The binder covers a helical surface on the dimerisation/phosphoacceptor domain of a bacterial signal transduction histidine kinase, where small and hydrophobic side chains lie among polar and charged ones. It is a 93-residue minibinder that meets this surface mainly with its β-strands.

Target sequence: MGTPSEPVSLSADQIGELNRQLSNMRHDINNHLSLIMAAVELIRYKPQMGERMMVTLAEQPPKISEALRKFSVEFEGALRITRS

Starting design: VNLSKLKFPTMILEGEMLGNTYTIIVFVKPGGVLIILVDDDSEDLDVYVVVAELDPKGENFSFRIIPKENPDVSDDDIIELAKKALKEFLARQ

Predicted complex (target, then binder):
């Protein structure tokens, strides 16, 4: 079920909205990845903050997964694709 | 400001806000910087994360706080400290 059962027609506005959502997802993921890298740098410079920074680090991967899932839902909805 | 030409893409700074000392990291990322503020004097080492995004012309940063549960400090104070840290970071390049 990775393709629609019939051709899908999207308006220019709908395509623009999908592009904006894709750009937002990429931006959010890059922020989460950058926060991971910054937290690692802080741990290297001040090891005593390591336990606190581990909390921050652990929070980021689920947020990345959620950003991906959120866009997948929007993409599949707009193109009438049924998720398995 | 041209982020790709900065001499130091990461810097750890110290700051003060409301009587507490902060450890601050400024970290260059695509399109801006991340600023992490850690309250050294708080019981749980409170952490605030600010994203500063550069406009397309490279002239102005826009600031936003990544939401956190039960913040003890106002958004305005967090942004003010982040702006001071960014200014110091850029001045040291």
């Amino acid at each position: 079920m990775g393709t629609p059962s019939e051709p899908v027609s999207l308006s220019a506005d709908q395509i623009g909205e999908l592009n904006r959502q894709l750009s937002n997802m990429r931006h959010d993921i890059n922020n989460h990845l950058s926060l991971i890298m910054a937290a690692v740098e802080l741990i290297r410079y001040k090891p005593q903050m390591g336990e606190r920074m581990m909390v921050t680090l652990a929070e980021q991967p689920p947020k990345i997964s959620e950003a991906l899932r959120k866009f997948s839902v929007e993409f599949e909805g707009a193109l009438r694709i049924t998720r398995s | 400001v041209n982020l790709s030409k900065l001499k130091f893409p990461t810097m750890i700074l110290e700051g003060e806000m409301l009587g507490n000392t902060y450890t601050i990291i400024v970290f260059v990322k695509p399109g801006g910087v991340l600023i992490i503020l850690v309250d050294d004097d708080s019981e749980d080492l409170d952490v605030y994360v600010v994203v500063a995004e550069l406009d397309p012309k490279g002239e102005n940063f826009s600031f936003r706080i990544i939401p956190k549960e039960n913040p003890d400090v106002s958004d305005d104070d967090i942004i003010e400290l982040a702006k001071k840290a960014l200014k110091e970071f850029l001045a040291r390049q």

All structures and effects on binding described here are computed estimates, and none has been tested by experiment.

The first variant changes V to M at position 38 and is expected to be a weaker binder. In strand 3, valine rests against target M49. Methionine also reaches target K46, but binder T23 loses M49, so the longer side chain may disturb its neighbours. Valine stays.

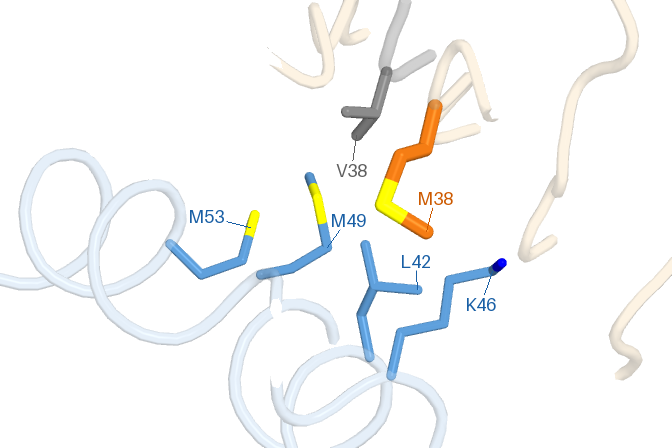
V to M at position 38 with target L42, K46, M49 and M53; in close-ups the old side chain is gray, the new one orange and the target's residues blue. Throughout, dashed lines are the polar contacts of just the one model drawn; the text goes by what most predictions agree on, which may be fewer bonds.

Changing T to N at position 21 leaves predicted affinity about the same. Neither side chain makes lasting contact with the target from this strand 2 site, and threonine remains.

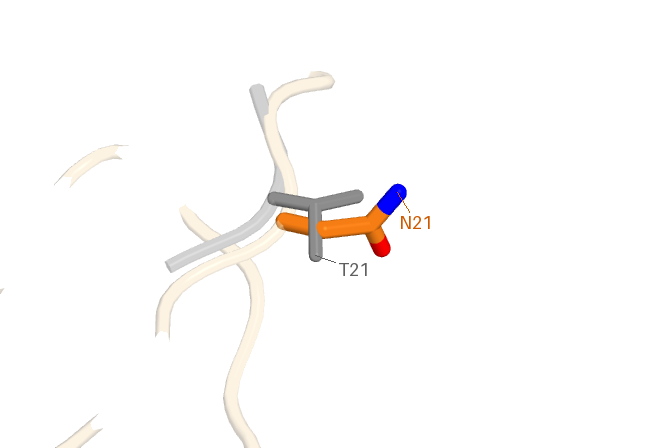
T to N at position 21, with no target residue near enough to draw.

Together, K to N at position 29 and V to K at position 47 are expected to reduce affinity sharply. Binder K29 hydrogen-bonds to target N31, and binder V47 lies against target R52 and M53. The variant cannot be placed reliably. Lysine beside R52 could be repelled, and asparagine may be too short to reach N31. Neither is kept.

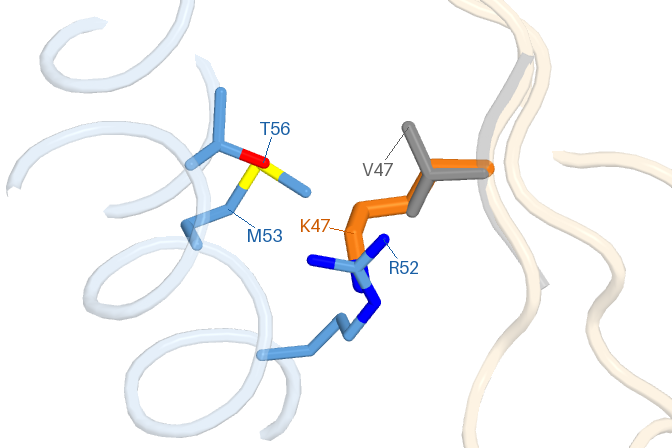
V to K at position 47, laid onto the earlier pose, with target R52, M53 and T56.

With L to M at position 34 and E to T at position 53, the design is expected to be a weaker binder. Methionine keeps leucine's contacts with target S34 and L35 and adds N31, but threonine gives up glutamate's hydrogen bond to target H27. Binder I25 and V47 also lose some packing. The missing bond is a plausible cause, though the changes are not separated, and both are dropped.

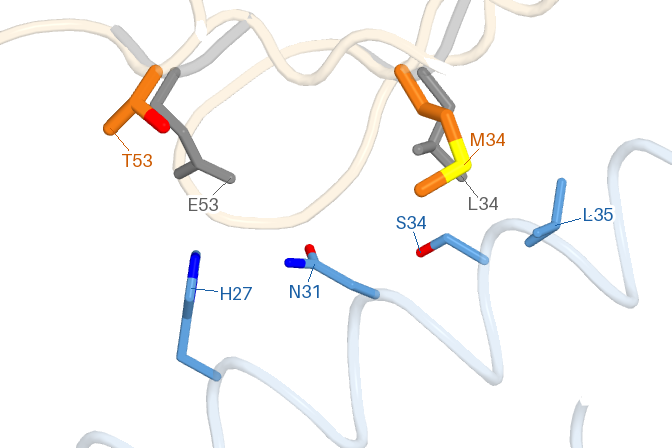
L to M at position 34 and E to T at position 53, with target H27, N31, S34 and L35.

Predicted affinity holds roughly level with I to S at position 66. Neither residue at this loop site steadily engages the target in the current pose. Isoleucine is retained.

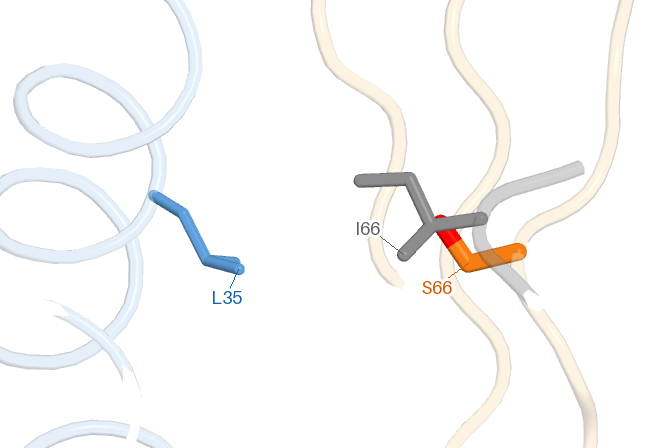
I to S at position 66, with target L35.

Combining F to Y at position 27 with I to Y at position 66 is expected to give a much weaker binder. In strand 2, F27 spans target S34, M37, A38 and E41, whereas tyrosine meets only M37 and E41. Binder Y66 reaches target N31 and L35, but the pose shifts and binder K29 loses its hydrogen bond to N31. Either added bulk could be responsible, and neither is adopted.

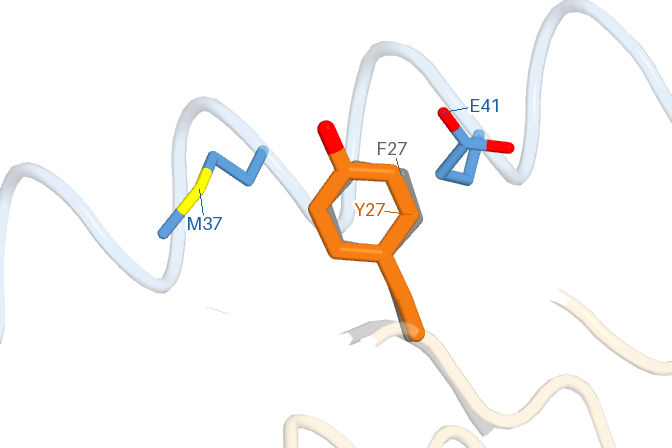
F to Y at position 27, the old binder laid onto the new pose, with target M37 and E41.

The change from I to K at position 36 is expected to reduce affinity greatly. Isoleucine in strand 3 sits against target L35 and A38, and with lysine no dependable binding arrangement emerges. Burying a charge against these nonpolar residues is probably costly, so I36 stays.

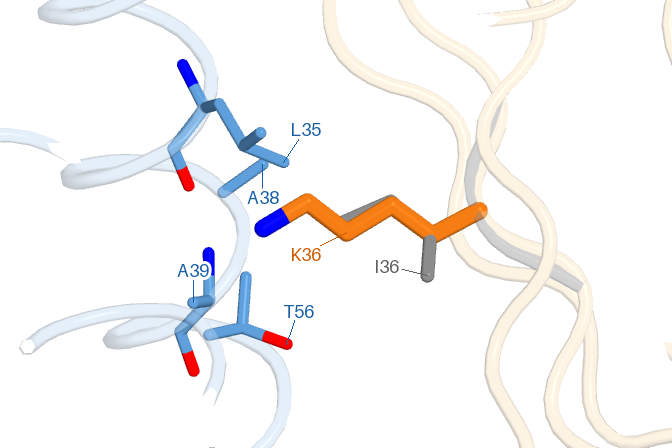
I to K at position 36, laid onto the earlier pose, with target L35, A38, A39 and T56.

Little difference in affinity is predicted for L to I at position 34. Both similarly sized hydrophobic side chains touch target S34 and L35, and leucine remains.

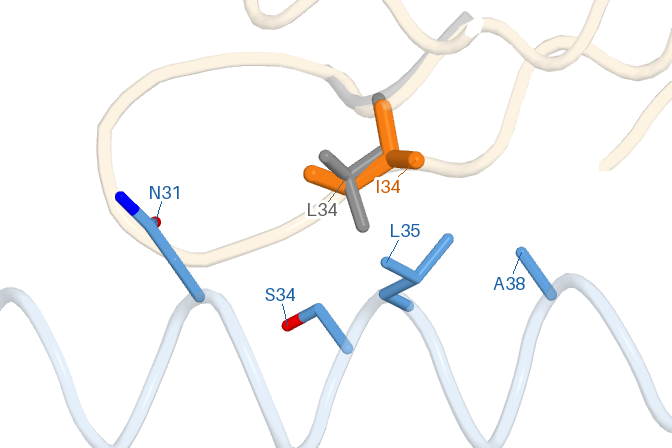
L to I at position 34, with target N31, S34, L35 and A38.

A variant with F to W at position 27 and V to L at position 38 is expected to be a far weaker binder. Its position on the target is uncertain. Both changes enlarge residues already touching the target, F27 around A38 and V38 at M49, which suggests crowding at one or both. The starting design is still the best design so far.

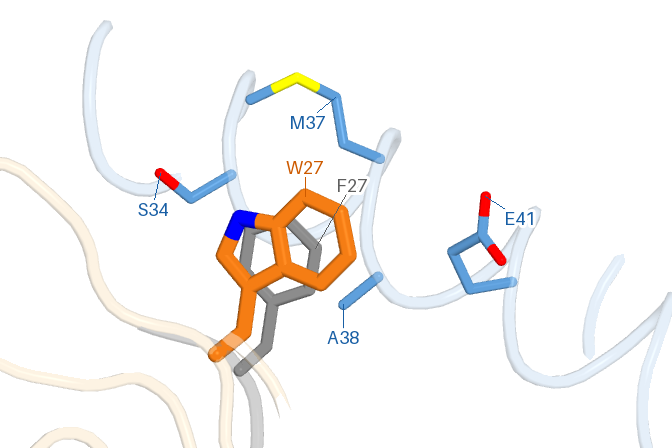
F to W at position 27, with target S34, M37, A38 and E41.

Changing E to K at position 14 is expected to enhance affinity. Glutamate in strand 1 has no steady partner, while lysine lies near the like charge of target K46, so the direct contact does not explain the gain. The pose shifts: binder I25 trades target A38 and L42 for Y45, and binder K29 and L34 pick up target M37. This new seating may be what helps, and the variant becomes the best design so far.

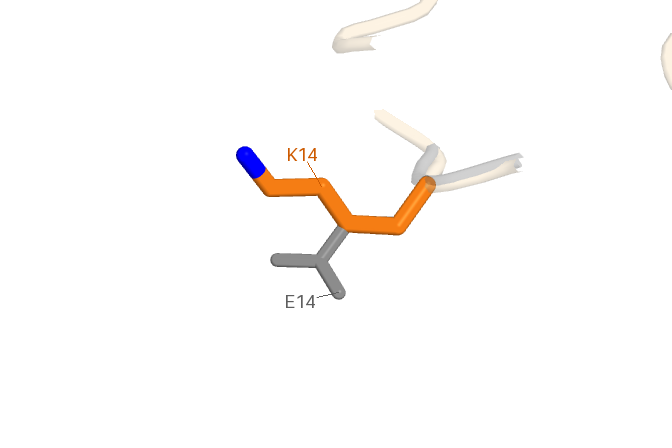
E to K at position 14, the old binder laid onto the new pose, with no target residue near enough to draw.

Adding I to V at position 12 and F to A at position 27 is expected to make a stronger binder. Valine preserves the contact with target Y45. Alanine gives up the ring's packing against target M37 and E41 and only grazes E41. Smaller side chains may let the sheet settle more comfortably on the helix, though neither change can be credited alone. Both join K14 in the best design so far.

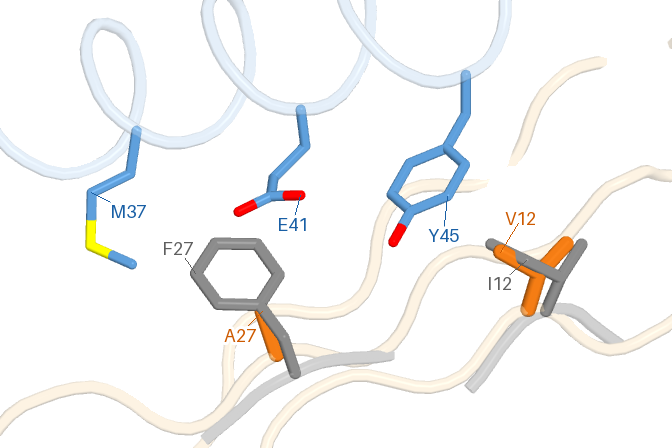
F to A at position 27 and I to V at position 12, with target M37, E41 and Y45.

Affinity is expected to be essentially unchanged by V to A at position 26. Neither residue forms a persistent target contact from this strand 2 site, and valine stays.

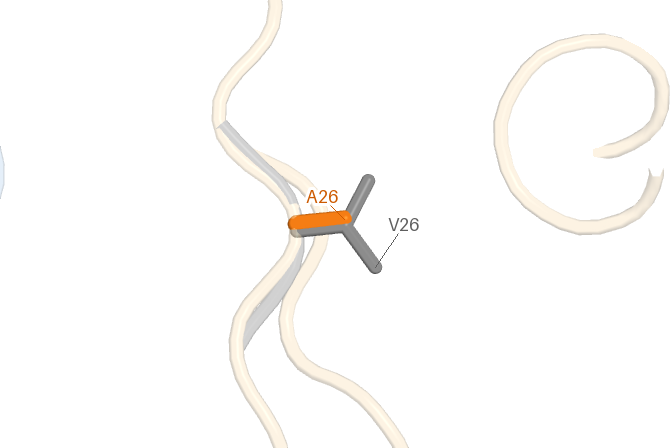
V to A at position 26, with no target residue near enough to draw.

A large drop in affinity is expected from V to A at position 12 with I to Y at position 25. Alanine no longer reaches target Y45. Tyrosine keeps Y45 but exchanges target E41 for L42 and K46, and binder T23 loses its hydrogen bond to K46. The ring may intrude on that bond while alanine leaves a gap. Both are discarded.

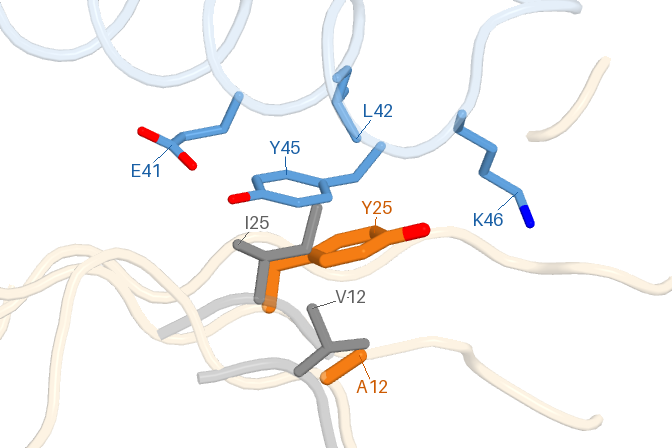
I to Y at position 25 and V to A at position 12, with target E41, L42, Y45 and K46.

The pairing of L to E at position 45 and E to T at position 59 is expected to bind about as well as the best design so far. In its loop, binder E45 replaces packing against target Q48 with a hydrogen bond, keeping the M49 contact and the backbone bond to R52. Position 59 stays out of steady contact. Neither change is carried forward.

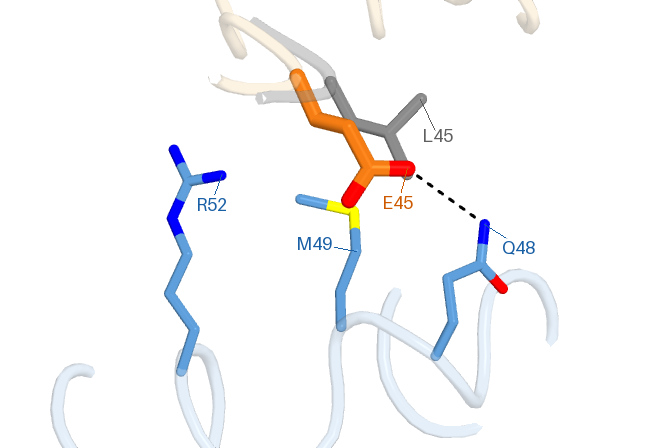
L to E at position 45, with target Q48, M49 and R52.

With I to A at position 36 and V to I at position 38, affinity is expected to fall steeply. Binder I36 now nestles among target A38, E41 and L42, and alanine loses that packing. Position 38 switches from target K46 to L42, apparently without making up for the cavity. The changes are not separated, and both are rejected.

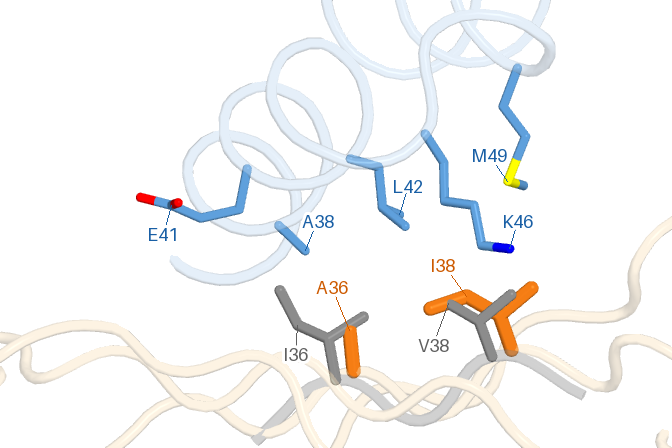
V to I at position 38 and I to A at position 36, with target A38, E41, L42, K46 and M49.

Changing D to Y at position 44 has little predicted effect on affinity. This loop residue hydrogen-bonds to target R52 through its backbone, which either residue can do. Aspartate remains.

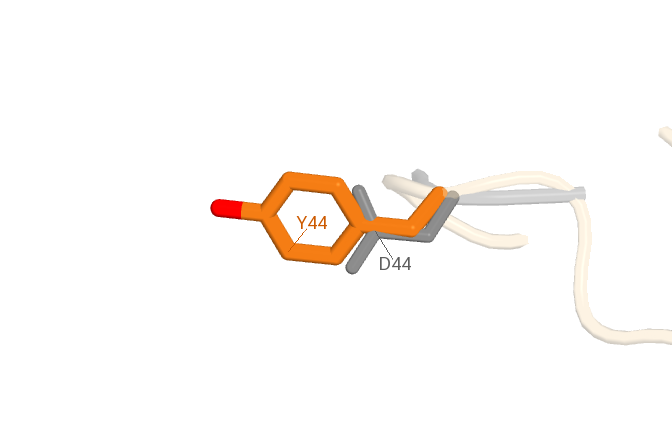
D to Y at position 44, with no target residue near enough to draw.

The best design overall carries I to V at position 12, E to K at position 14 and F to A at position 27. It is expected to be a much stronger binder than the start, and its interface is modelled with confidence.

Final design: VNLSKLKFPTMVLKGEMLGNTYTIIVAVKPGGVLIILVDDDSEDLDVYVVVAELDPKGENFSFRIIPKENPDVSDDDIIELAKKALKEFLARQ

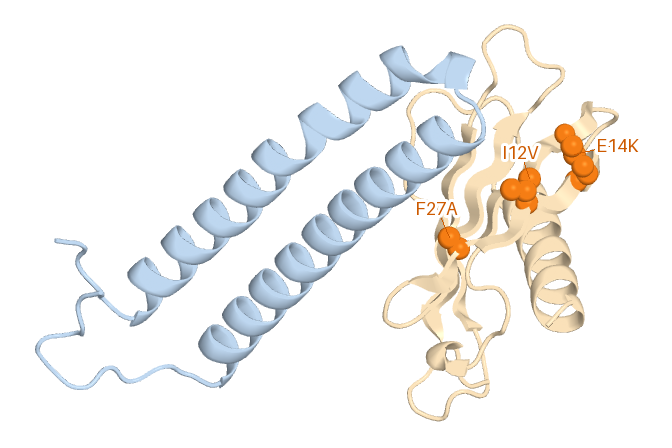
The whole final complex, target pale blue and binder pale orange, with side chains that differ from the start as orange spheres.

For this target, the predictions favor a sheet of medium-sized hydrophobic side chains laid along the helical face. Binder I36 covers target A38, E41 and L42, flanked by binder L34, V47 and V49, while binder T10, V12 and I25 gather around target Y45. They also favor lysine at position 14, for reasons that remain unclear, and alanine at 27 when paired with valine at 12.

Polar contacts border this core. Target K46 takes a hydrogen bond from binder T23 and a salt bridge from D40, and target R52 bonds to the backbone at binder positions 44 and 45, where other side chains appear tolerated. In the final pose, binder R64 hydrogen-bonds to target N31 and I66 touches target N31, S34 and L35, so the earlier tolerance at position 66 may no longer hold.

The predictions argue most directly against lysine at binder position 36 and methionine at 38. On the less certain evidence of paired changes, they also disfavor alanine at 12 or 36, lysine at 47, other enlargements at 38, and bulkier aromatic side chains at 25 or 27.